# Reading a Helical Minibinder Against a DUF192 Domain Surface

The surface covered here is a patch of tryptophans, arginines and small nonpolar residues on a DUF192 domain-containing protein from Bacteria. An 84-residue minibinder lies across it. Every structure and every binding outcome below is computed from modeled complexes; none is measured.

Target sequence: MSYARLTNVTRGRVLGTGIAVADRWWQRLRGLLGRPPLVVGAGLLLTPCRAVHTFGLSYPVDVVFVDGGGAVVALYQRLAPGHCSRWHKAAAYALELPVGTLAMTGTREGDTLAWHFLAGWPQGAGGPQRALNELPR

Starting binder sequence: NFLEEFFNYLLERFEAAAEEEEDEDEDELDPAIEAVEALAAAIRRLREAAIRRGESEERRREYDVALRKLQSILRYLRRRRRRQ

In silico complex, binder last:
Amino acid sequence: MSYARLTNVTRGRVLGTGIAVADRWWQRLRGLLGRPPLVVGAGLLLTPCRAVHTFGLSYPVDVVFVDGGGAVVALYQRLAPGHCSRWHKAAAYALELPVGTLAMTGTREGDTLAWHFLAGWPQGAGGPQRALNELPR
Amino acid sequence: NFLEEFFNYLLERFEAAAEEEEDEDEDELDPAIEAVEALAAAIRRLREAAIRRGESEERRREYDVALRKLQSILRYLRRRRRRQ
């Protein structure tokens, strides 16, 4: 599984430094199901994606939907377990983040998000995540 | 509405799966089956909790419909794995 550093370019804030990438249909179907709560800096990028679920989770999550240009088109602060999001027709990607991430960064609709894949790291490796060094935080 | 949102969710996933299957590998059928099994198990637990809480018959029937759809997907994937 590939990993990425996620930033809110509009606000100059880092949303995560070790965002896992779900780019297969069954990875997106599963989402966070069966995983412990996300730690700070972690998360899941679902590509492509217009809706998510929290079935089987024991914890809430923050969710952001962005269009093909990275603009935030919808967000859910503290999405509770046992729910599906609405279908967001304009979305190209979804991000699942630790609860509180959106509030702490001030991320809101219309902000632009960007991510950069971490170079030279095998998918699923246990080594440290390397962030791109030109982004804030 | 749970059913409407859940079916839109499933439709997206399975439309994407159809497009991705052009480079499909038989080794990926096992993790796909596991993902659908995990989701079905999670929805079964929600259904059991709904029964214990005395939630509406409509909500319980919605879980049953969702589970039947996931079982149909599982049958399809399992048959595909056997044919490889």
């Amino acid at each position: 599984m590939s990993y990425a550093r996620l930033t809110n370019v509009t606000r100059g804030r880092v949303l995560g430094t070790g965002i896992a990438v779900a780019d297969r249909w069954w990875q997106r179907l599963r989402g966070l199901l069966g995983r412990p709560p996300l730690v700070v800096g972690a998360g899941l990028l679902l590509t492509p994606c217009r809706a998510v679920h929290t079935f089987g989770l024991s914890y809430p999550v923050d969710v952001v939907f962005v269009d093909g240009g990275g603009a935030v088109v919808a967000l859910y602060q503290r999405l509770a377990p046992g729910h599906c999001s609405r279908w967001h027709k304009a979305a190209a990607y979804a991000l699942e983040l630790p609860v509180g991430t959106l509030a702490m960064t001030g991320t809101r609709e219309g902000d632009t998000l960007a991510w950069h894949f971490l170079a030279g790291w095998p998918q699923g490796a246990g080594g440290p995540q390397r962030a791109l060094n030109e982004l804030p935080r | 509405n749970f059913l409407e949102e859940f079916f839109n969710y499933l439709l997206e996933r399975f439309e994407a799966a159809a497009e991705e299957e052009e480079d499909e590998d038989e080794d990926e059928l096992d993790p796909a089956i596991e993902a659908v099994e995990a989701l079905a198990a999670a929805i079964r637990r929600l259904r059991e909790a709904a029964i214990r809480r005395g939630e509406s018959e409509e909500r319980r029937r919605e879980y049953d419909v969702a589970l039947r759809k996931l079982q149909s997907i599982l049958r399809y994937l399992r048959r595909r794995r056997r044919r490889q």

The target's W25, W26, R28, L29 and R30 sit in helices. Loops supply R24, L33, R50, A51, V52, H53, F55, G56, C84, S85, R86 and W87. The binder meets them mainly with helices 1 and 2, while helix 3 adds L77 against W25. Each mutant below is compared with the template, the best design so far.

## 1. Positions 16 (helix 1), 35 and 36 (helix 2)

What happens to the template with A to W at position 16, A to M at position 35 and V to L at position 36?

Result: the trio is predicted to impair binding severely, so the template stays. A16 grazes target R28, A35 rests on W26 and R30, and V36 touches W25 and L29. The mutant yields no reliable pose, so its contacts cannot be read. Added bulk may be hard to fit here, but the three swaps are not separated.

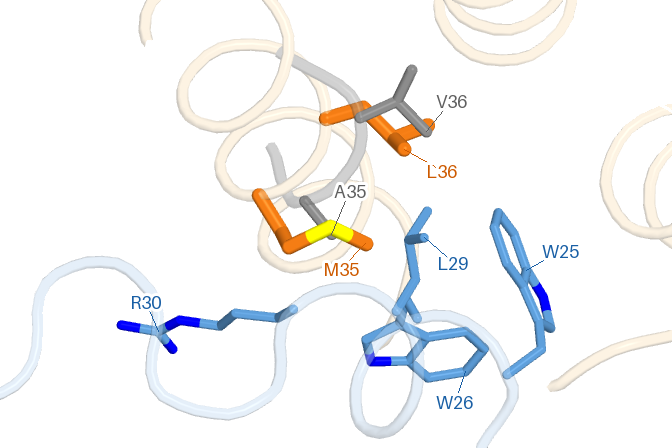
Close-up of A to M at position 35 and V to L at position 36, with old side chains gray, new ones orange, and target W25, W26, L29 and R30 blue. These views use one predicted model apiece and draw its polar contacts as dashes; a bond that most other predictions lack is treated as absent in the text.

## 2. Positions 13 and 14 (helix 1)

Does predicted binding change with R to N at position 13 and F to L at position 14?

Result: hardly at all; the calculation puts mutant and template level, and the template is kept. R13 hydrogen-bonds to the backbone of target R28 and A51, but its positive charge also lies near R28. N13 only grazes W25, R28 and L29. Losing the bonds and losing the like charge may roughly cancel. Position 14 has no steady contact either way.

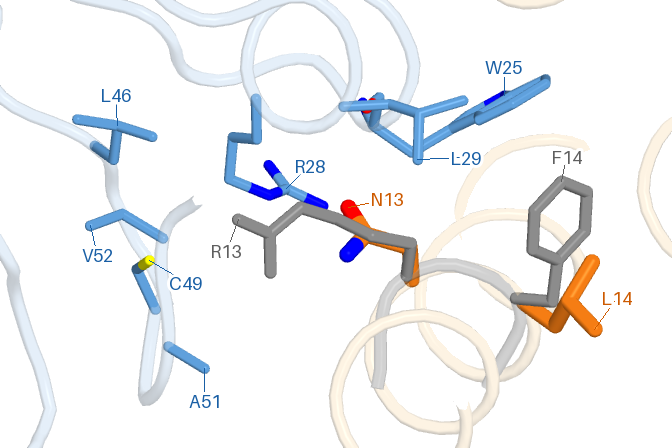
Close-up of R to N at position 13 and F to L at position 14, near target W25, R28, L29, L46, C49, A51 and V52.

## 3. Positions 2 (loop), 6 (helix 1) and 35 (helix 2)

How does the mutant with F to W at position 2, F to L at position 6 and A to V at position 35 compare?

Result: it ranks lower in the calculation, and the template stands. The pose shifts. W2 leaves target F55 for H83 and C84, L6 trades F55 for A51 and H53 while keeping C84, and V35 gives up W26 for L29. Binder E5 also loses its salt bridge with target R86, a plausible cost in charge pairing, though L3, Y9 and L10 gain contacts.

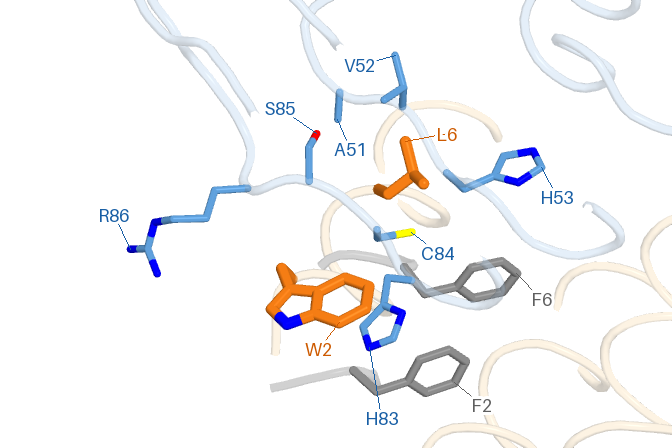
Close-up of F to L at position 6 and F to W at position 2, near target A51, V52, H53, H83, C84, S85 and R86.

## 4. Positions 8 (helix 1) and 31 (helix 2)

What do N to M at position 8 and P to Q at position 31 do together?

Result: the pair is predicted to improve binding, and this mutant becomes the template. N8 touches target W87, whereas M8 has no steady contact; Q31 stays on W26, as P31 did. The pose shifts, bringing Y9 and R13 to W87 and F14 to R28, while F2 leaves F55 and E5 loses R86. Since M8 touches nothing steadily, the gain probably comes through the new pose, but neither swap can claim it alone.

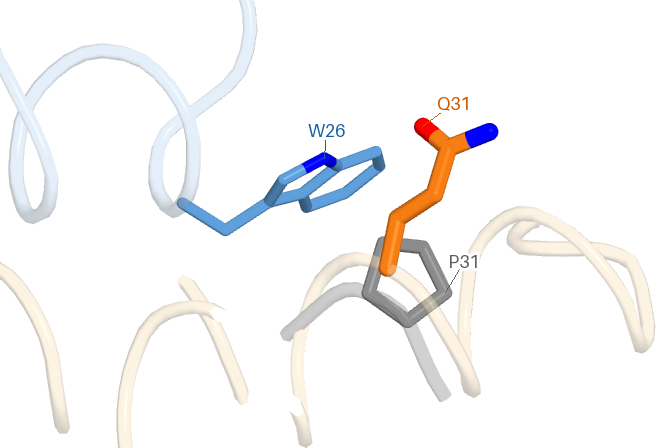
Close-up of P to Q at position 31, beside target W26.

## 5. Positions 35, 36 and 43 (helix 2)

Can helix 2 take A to K at position 35, V to F at position 36 and I to Y at position 43?

Result: the combination is computed to be strongly unfavorable, and the template is unchanged. A35 lies on target W26 and R30, V36 on W25 and L29, and I43 on F55. No dependable pose emerges for the mutant, so the contacts cannot explain the drop. One possible factor is charge: K35 would bring a second positive group near R30.

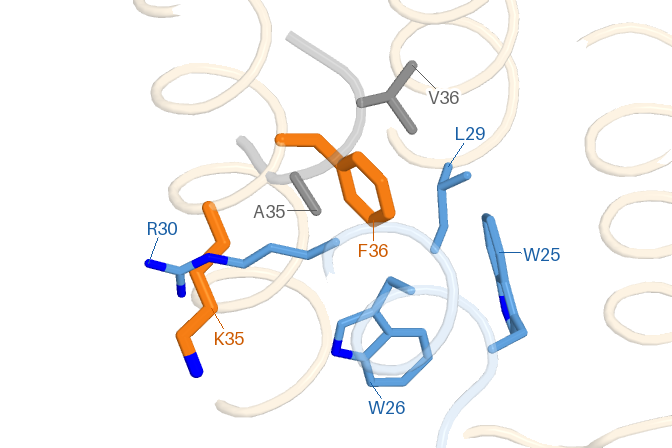
Close-up of V to F at position 36 and A to K at position 35, near target W25, W26, L29 and R30.

## 6. Positions 32 and 42 (helix 2)

Is the template helped or hurt by A to G at position 32 and A to V at position 42?

Result: predicted affinity is lower, so the template carries on. G32 only brushes target W25 and W26, which A32 covers properly. V42 keeps L33 and adds F55 and G56. As the pose shifts, F2, E5 and F6 gain contacts, but Y9 and R13 lose W87 and F14 loses R28. Glycine has no side chain to offer the tryptophans, which may contribute.

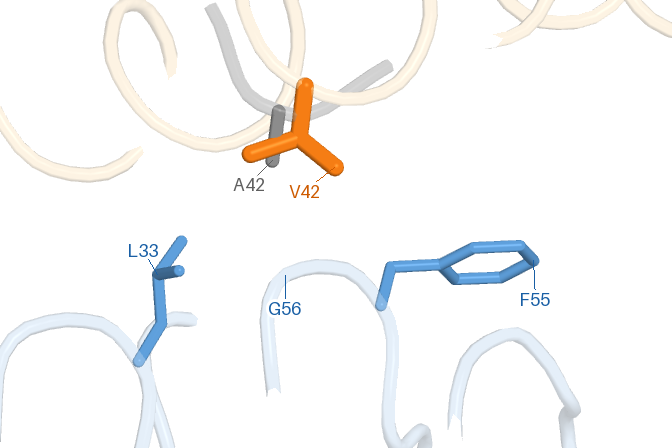
Close-up of A to V at position 42, near target L33, F55 and G56.

## 7. Positions 6, 7 (helix 1) and 38 (helix 2)

What follows from F to A at position 6, F to M at position 7 and A to L at position 38?

Result: the mutant is favored by the calculation and becomes the template. A6 keeps F6's contacts with target R86 and W87, and M7 keeps F7's with H53, F55 and C84. L38 holds L33 and adds R30. Elsewhere, L10 reaches W87 and I73 reaches W25. The larger nonpolar side chain at 38 may help, but the trial does not isolate it.

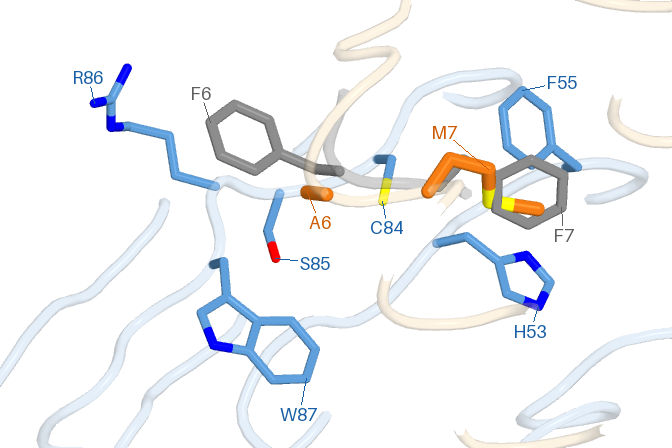
Close-up of F to A at position 6 and F to M at position 7, near target H53, F55, C84, S85, R86 and W87.

## 8. Positions 13, 14 (helix 1) and 43 (helix 2)

How does the template respond to R to Q at position 13, F to I at position 14 and I to V at position 43?

Result: the swaps are predicted to impair binding, and the template is retained. Q13 stays on target W87 and removes a positive charge near R50. I14 keeps W25 and L29 but loses R28, and V43 still meets F55. L39 and A42 gain F55, while L10 loses V52 and I73 loses W25. The smaller, non-aromatic side chain at 14 may be part of the cost.

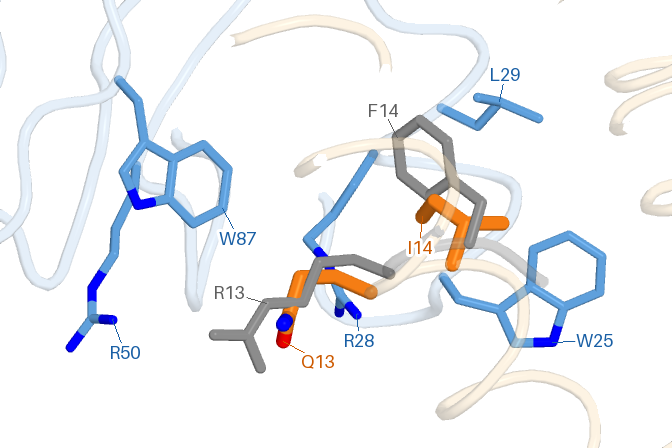
Close-up of F to I at position 14 and R to Q at position 13, near target W25, R28, L29, R50 and W87.

## 9. Positions 5 and 17 (helix 1)

What is the effect of E to Y at position 5 with A to M at position 17?

Result: the mutant ranks lower in the calculation, leaving the template in place. Position 5 has no steady contact before or after, and M17 remains on target W25, where A17 was. The losses lie nearby: L10 drops V52 and W87, and R13 drops W87. Extra bulk at 17 might disturb its surroundings, though Y5 cannot be excluded.

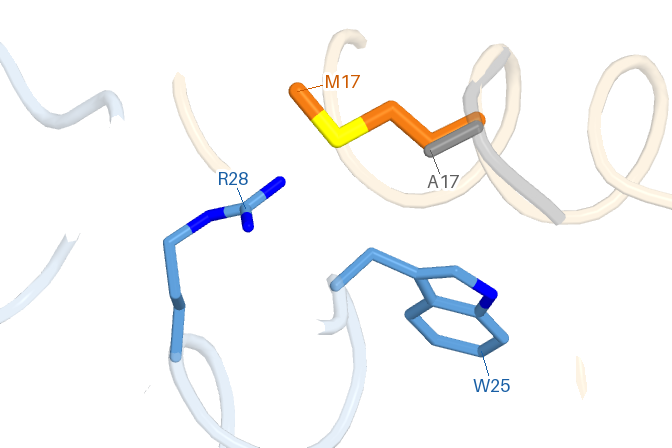
Close-up of A to M at position 17, near target W25 and R28.

## 10. Positions 7 (helix 1) and 28 (helix 2)

What happens with M to R at position 7 and E to R at position 28?

Result: this mutant is strongly disfavored by the calculation, and the template remains. M7 covers target H53, F55 and C84; R7 holds none of them. E28 forms a salt bridge with R24, but R28 of the binder sets like charge beside it, keeping only the W26 contact. Binder D23 also loses its salt bridge with R24. Charge repulsion and a lost nonpolar contact both fit the large drop.

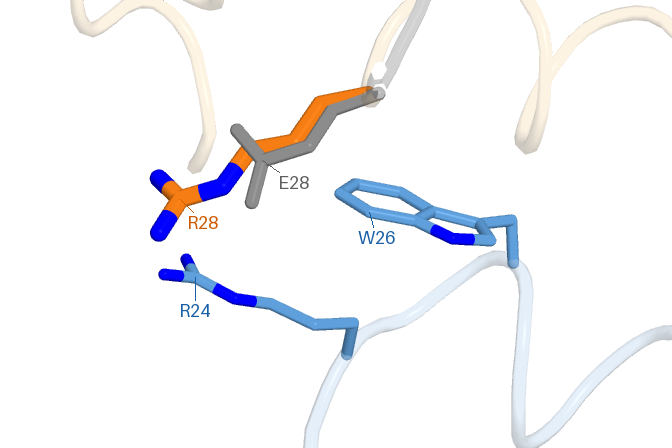
Close-up of E to R at position 28, near target R24 and W26.

## 11. Positions 9 (helix 1), 23 (loop) and 28 (helix 2)

Where does the mutant with Y to W at position 9, D to R at position 23 and E to A at position 28 land?

Result: predicted affinity is far lower, and the template holds. W9 stays on target W87, as Y9 did. R23 and A28 both give up salt bridges with R24, although A28 keeps W26. Binder E21 and E24 pick up salt bridges with R24, and L10 loses W87. Removing two acidic partners may matter, but the replacement bridges leave the size of the drop only partly explained.

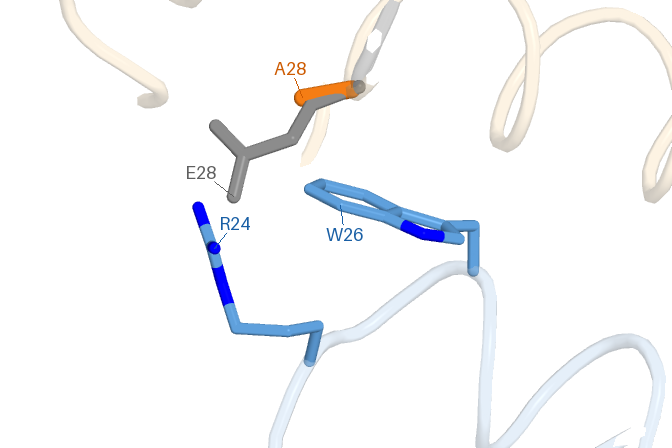
Close-up of E to A at position 28, near target R24 and W26.

## 12. Positions 9 (helix 1) and 69 (helix 3)

Does the template tolerate Y to F at position 9 and K to L at position 69?

Result: the pair is computed to be highly unfavorable, so the template is not replaced. The pose shifts, and F9 moves from target W87 to L29, A51, H53 and C84. Position 69 touches nothing steadily in either design. E5 regains R86 and E12 gains W87, yet A6 loses R86 and M7 loses F55 and C84. These mixed changes do not explain so large a fall.

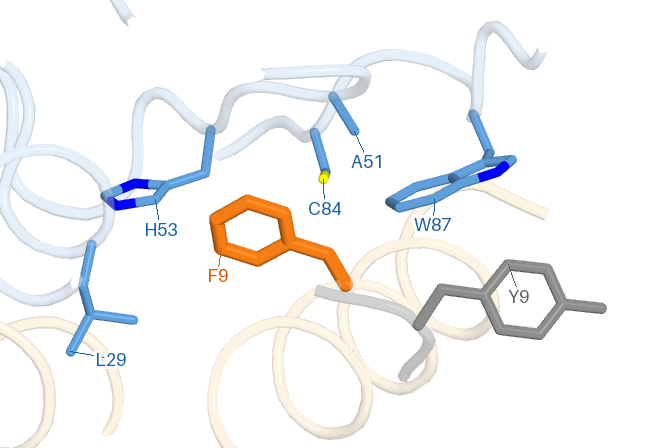
Close-up of Y to F at position 9, near target L29, A51, H53, C84 and W87.

## 13. Positions 2 (loop), 11 and 17 (helix 1)

What do F to E at position 2, L to E at position 11 and A to M at position 17 bring?

Result: binding is predicted to be weaker, and the template continues. F2 only skims target F55, whereas E2 hydrogen-bonds to H83. Position 11 has no steady contact, and M17 stays on W25. In the shifted pose E5 gains R86 and a bond to the backbone of W87, A6 trades R86 for F55, and M7 loses F55 and C84. That loss of nonpolar contact may outweigh the polar gains.

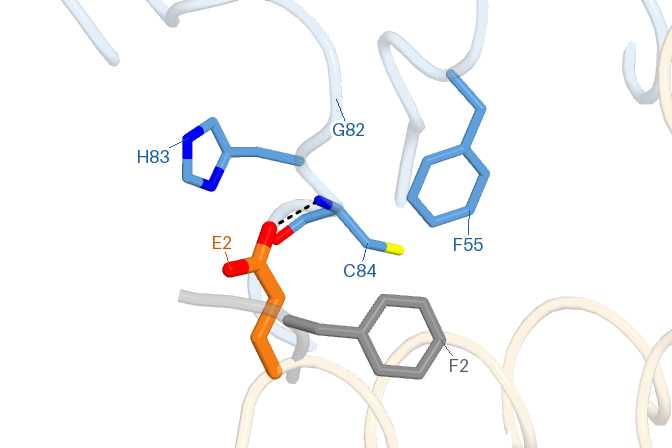
Close-up of F to E at position 2, near target F55, G82, H83 and C84.

## 14. Positions 17 (helix 1), 32 and 42 (helix 2)

How does A to M at position 17 fare alongside A to G at position 32 and A to V at position 42?

Result: the trio is predicted to impair binding greatly, and the template stays. M17 keeps target W25. G32 loses W25 and just skims W26, while V42 gains firm contact with L33, F55 and G56. E21 adds a salt bridge with R24, but L10 loses V52. Thinner cover over the tryptophans is a likely factor, not an isolated one.

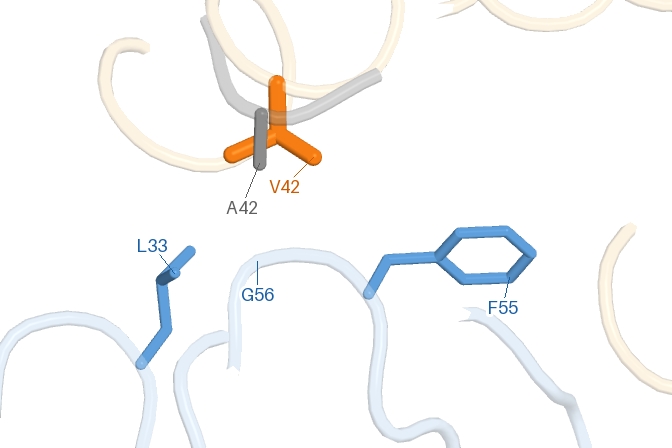
Close-up of A to V at position 42, near target L33, F55 and G56.

## 15. Positions 9 and 20 (helix 1)

What changes with Y to F at position 9 and E to D at position 20?

Result: almost nothing; predicted affinity is about equal, and the template is kept. F9 stays on target W87, and position 20 has no steady contact either way. L39 and A42 gain F55. The aromatic ring probably matters more here than the hydroxyl, which has no hydrogen bond in the template.

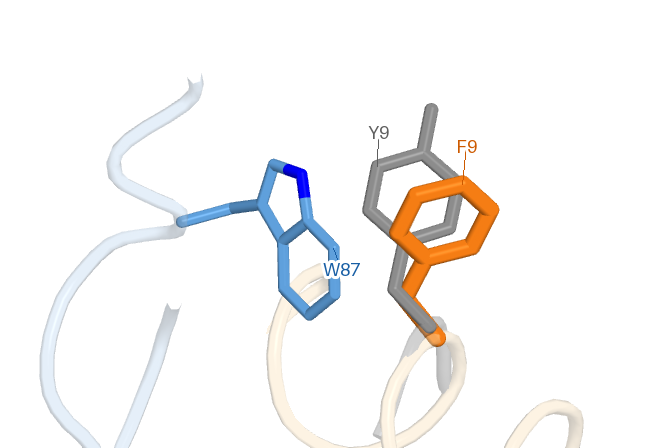
Close-up of Y to F at position 9, beside target W87.

## 16. Positions 6, 17 (helix 1) and 24 (loop)

What is the outcome of A to L at position 6, A to Q at position 17 and E to D at position 24?

Result: the mutant ranks far lower in the calculation, and the template survives. L6 swaps target R86 and W87 for F55, Q17 keeps W25, and D24 loses both E24's hydrogen bond to W25 and its contact with W26. The pose shifts: Y9 leaves W87 for R28, L29 and A51, and M7 loses F55 and C84. The shorter acid at 24 may fall short, but the swaps act together.

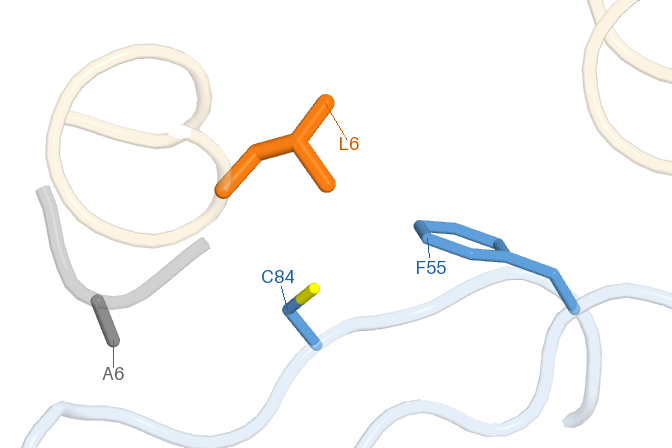
Close-up of A to L at position 6, with the old binder laid onto the new pose, near target F55 and C84.

## 17. Positions 17 (helix 1), 21 and 24 (loop)

How do A to I at position 17, E to N at position 21 and E to Q at position 24 compare with the template?

Result: together they are disfavored by the calculation, and the template is unchanged. I17 stays on target W25, N21 loses it, and Q24 keeps W26 but not the hydrogen bond to W25. L10 also drops V52 and W87. Less negative charge near R24 may contribute.

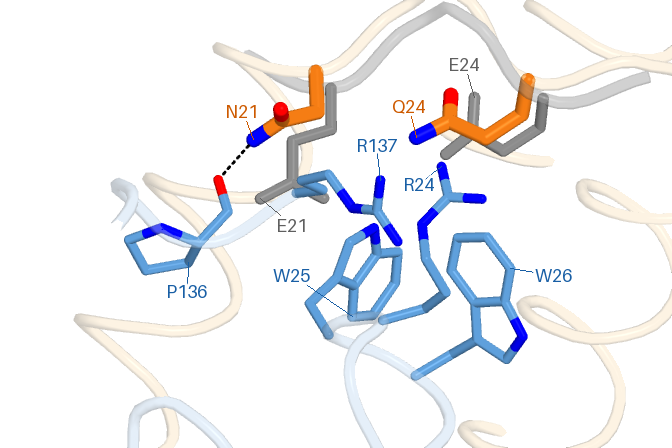
Close-up of E to Q at position 24 and E to N at position 21, near target R24, W25, W26, P136 and R137.

## The final design

The template from trial 7 is the overall best, and its predicted affinity is far higher than the starting design's. It carries M8, Q31, A6, M7 and L38.

Final binder sequence: NFLEEAMMYLLERFEAAAEEEEDEDEDELDQAIEAVELLAAAIRRLREAAIRRGESEERRREYDVALRKLQSILRYLRRRRRRQ

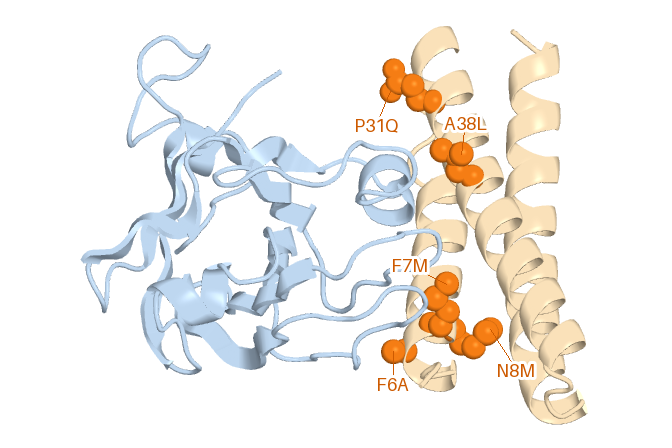
The whole final complex, with the target pale blue, the binder pale orange, and side chains that differ from the start as orange spheres.

## What this target wants from a binder

The predictions favor a compact, nonpolar face on the binder, edged with acid. At position 7, methionine covers target H53, F55 and C84, and the mutant with arginine there falls sharply. Position 9 favors an aromatic residue against W87: phenylalanine matches tyrosine in one pairing but falls in another. Leucine at 38 reaches R30 and L33, and alanine at 6 suits R86 and W87, though both arrived in a group.

Around W25 and W26, small residues look safest. Every mutant changing A17, A32, A35 or V36 ranks lower, but always with other swaps present, so the cause stays open. Valine at 42 gains contacts, yet was tried only alongside glycine at 32.

Near R24, acidic residues at 23 and 28 look valuable, and glutamate at 24 adds a hydrogen bond to W25. Avoid positive charge there. Position 13 remains unsettled: asparagine made little difference in the starting design, and glutamine was tested only in company.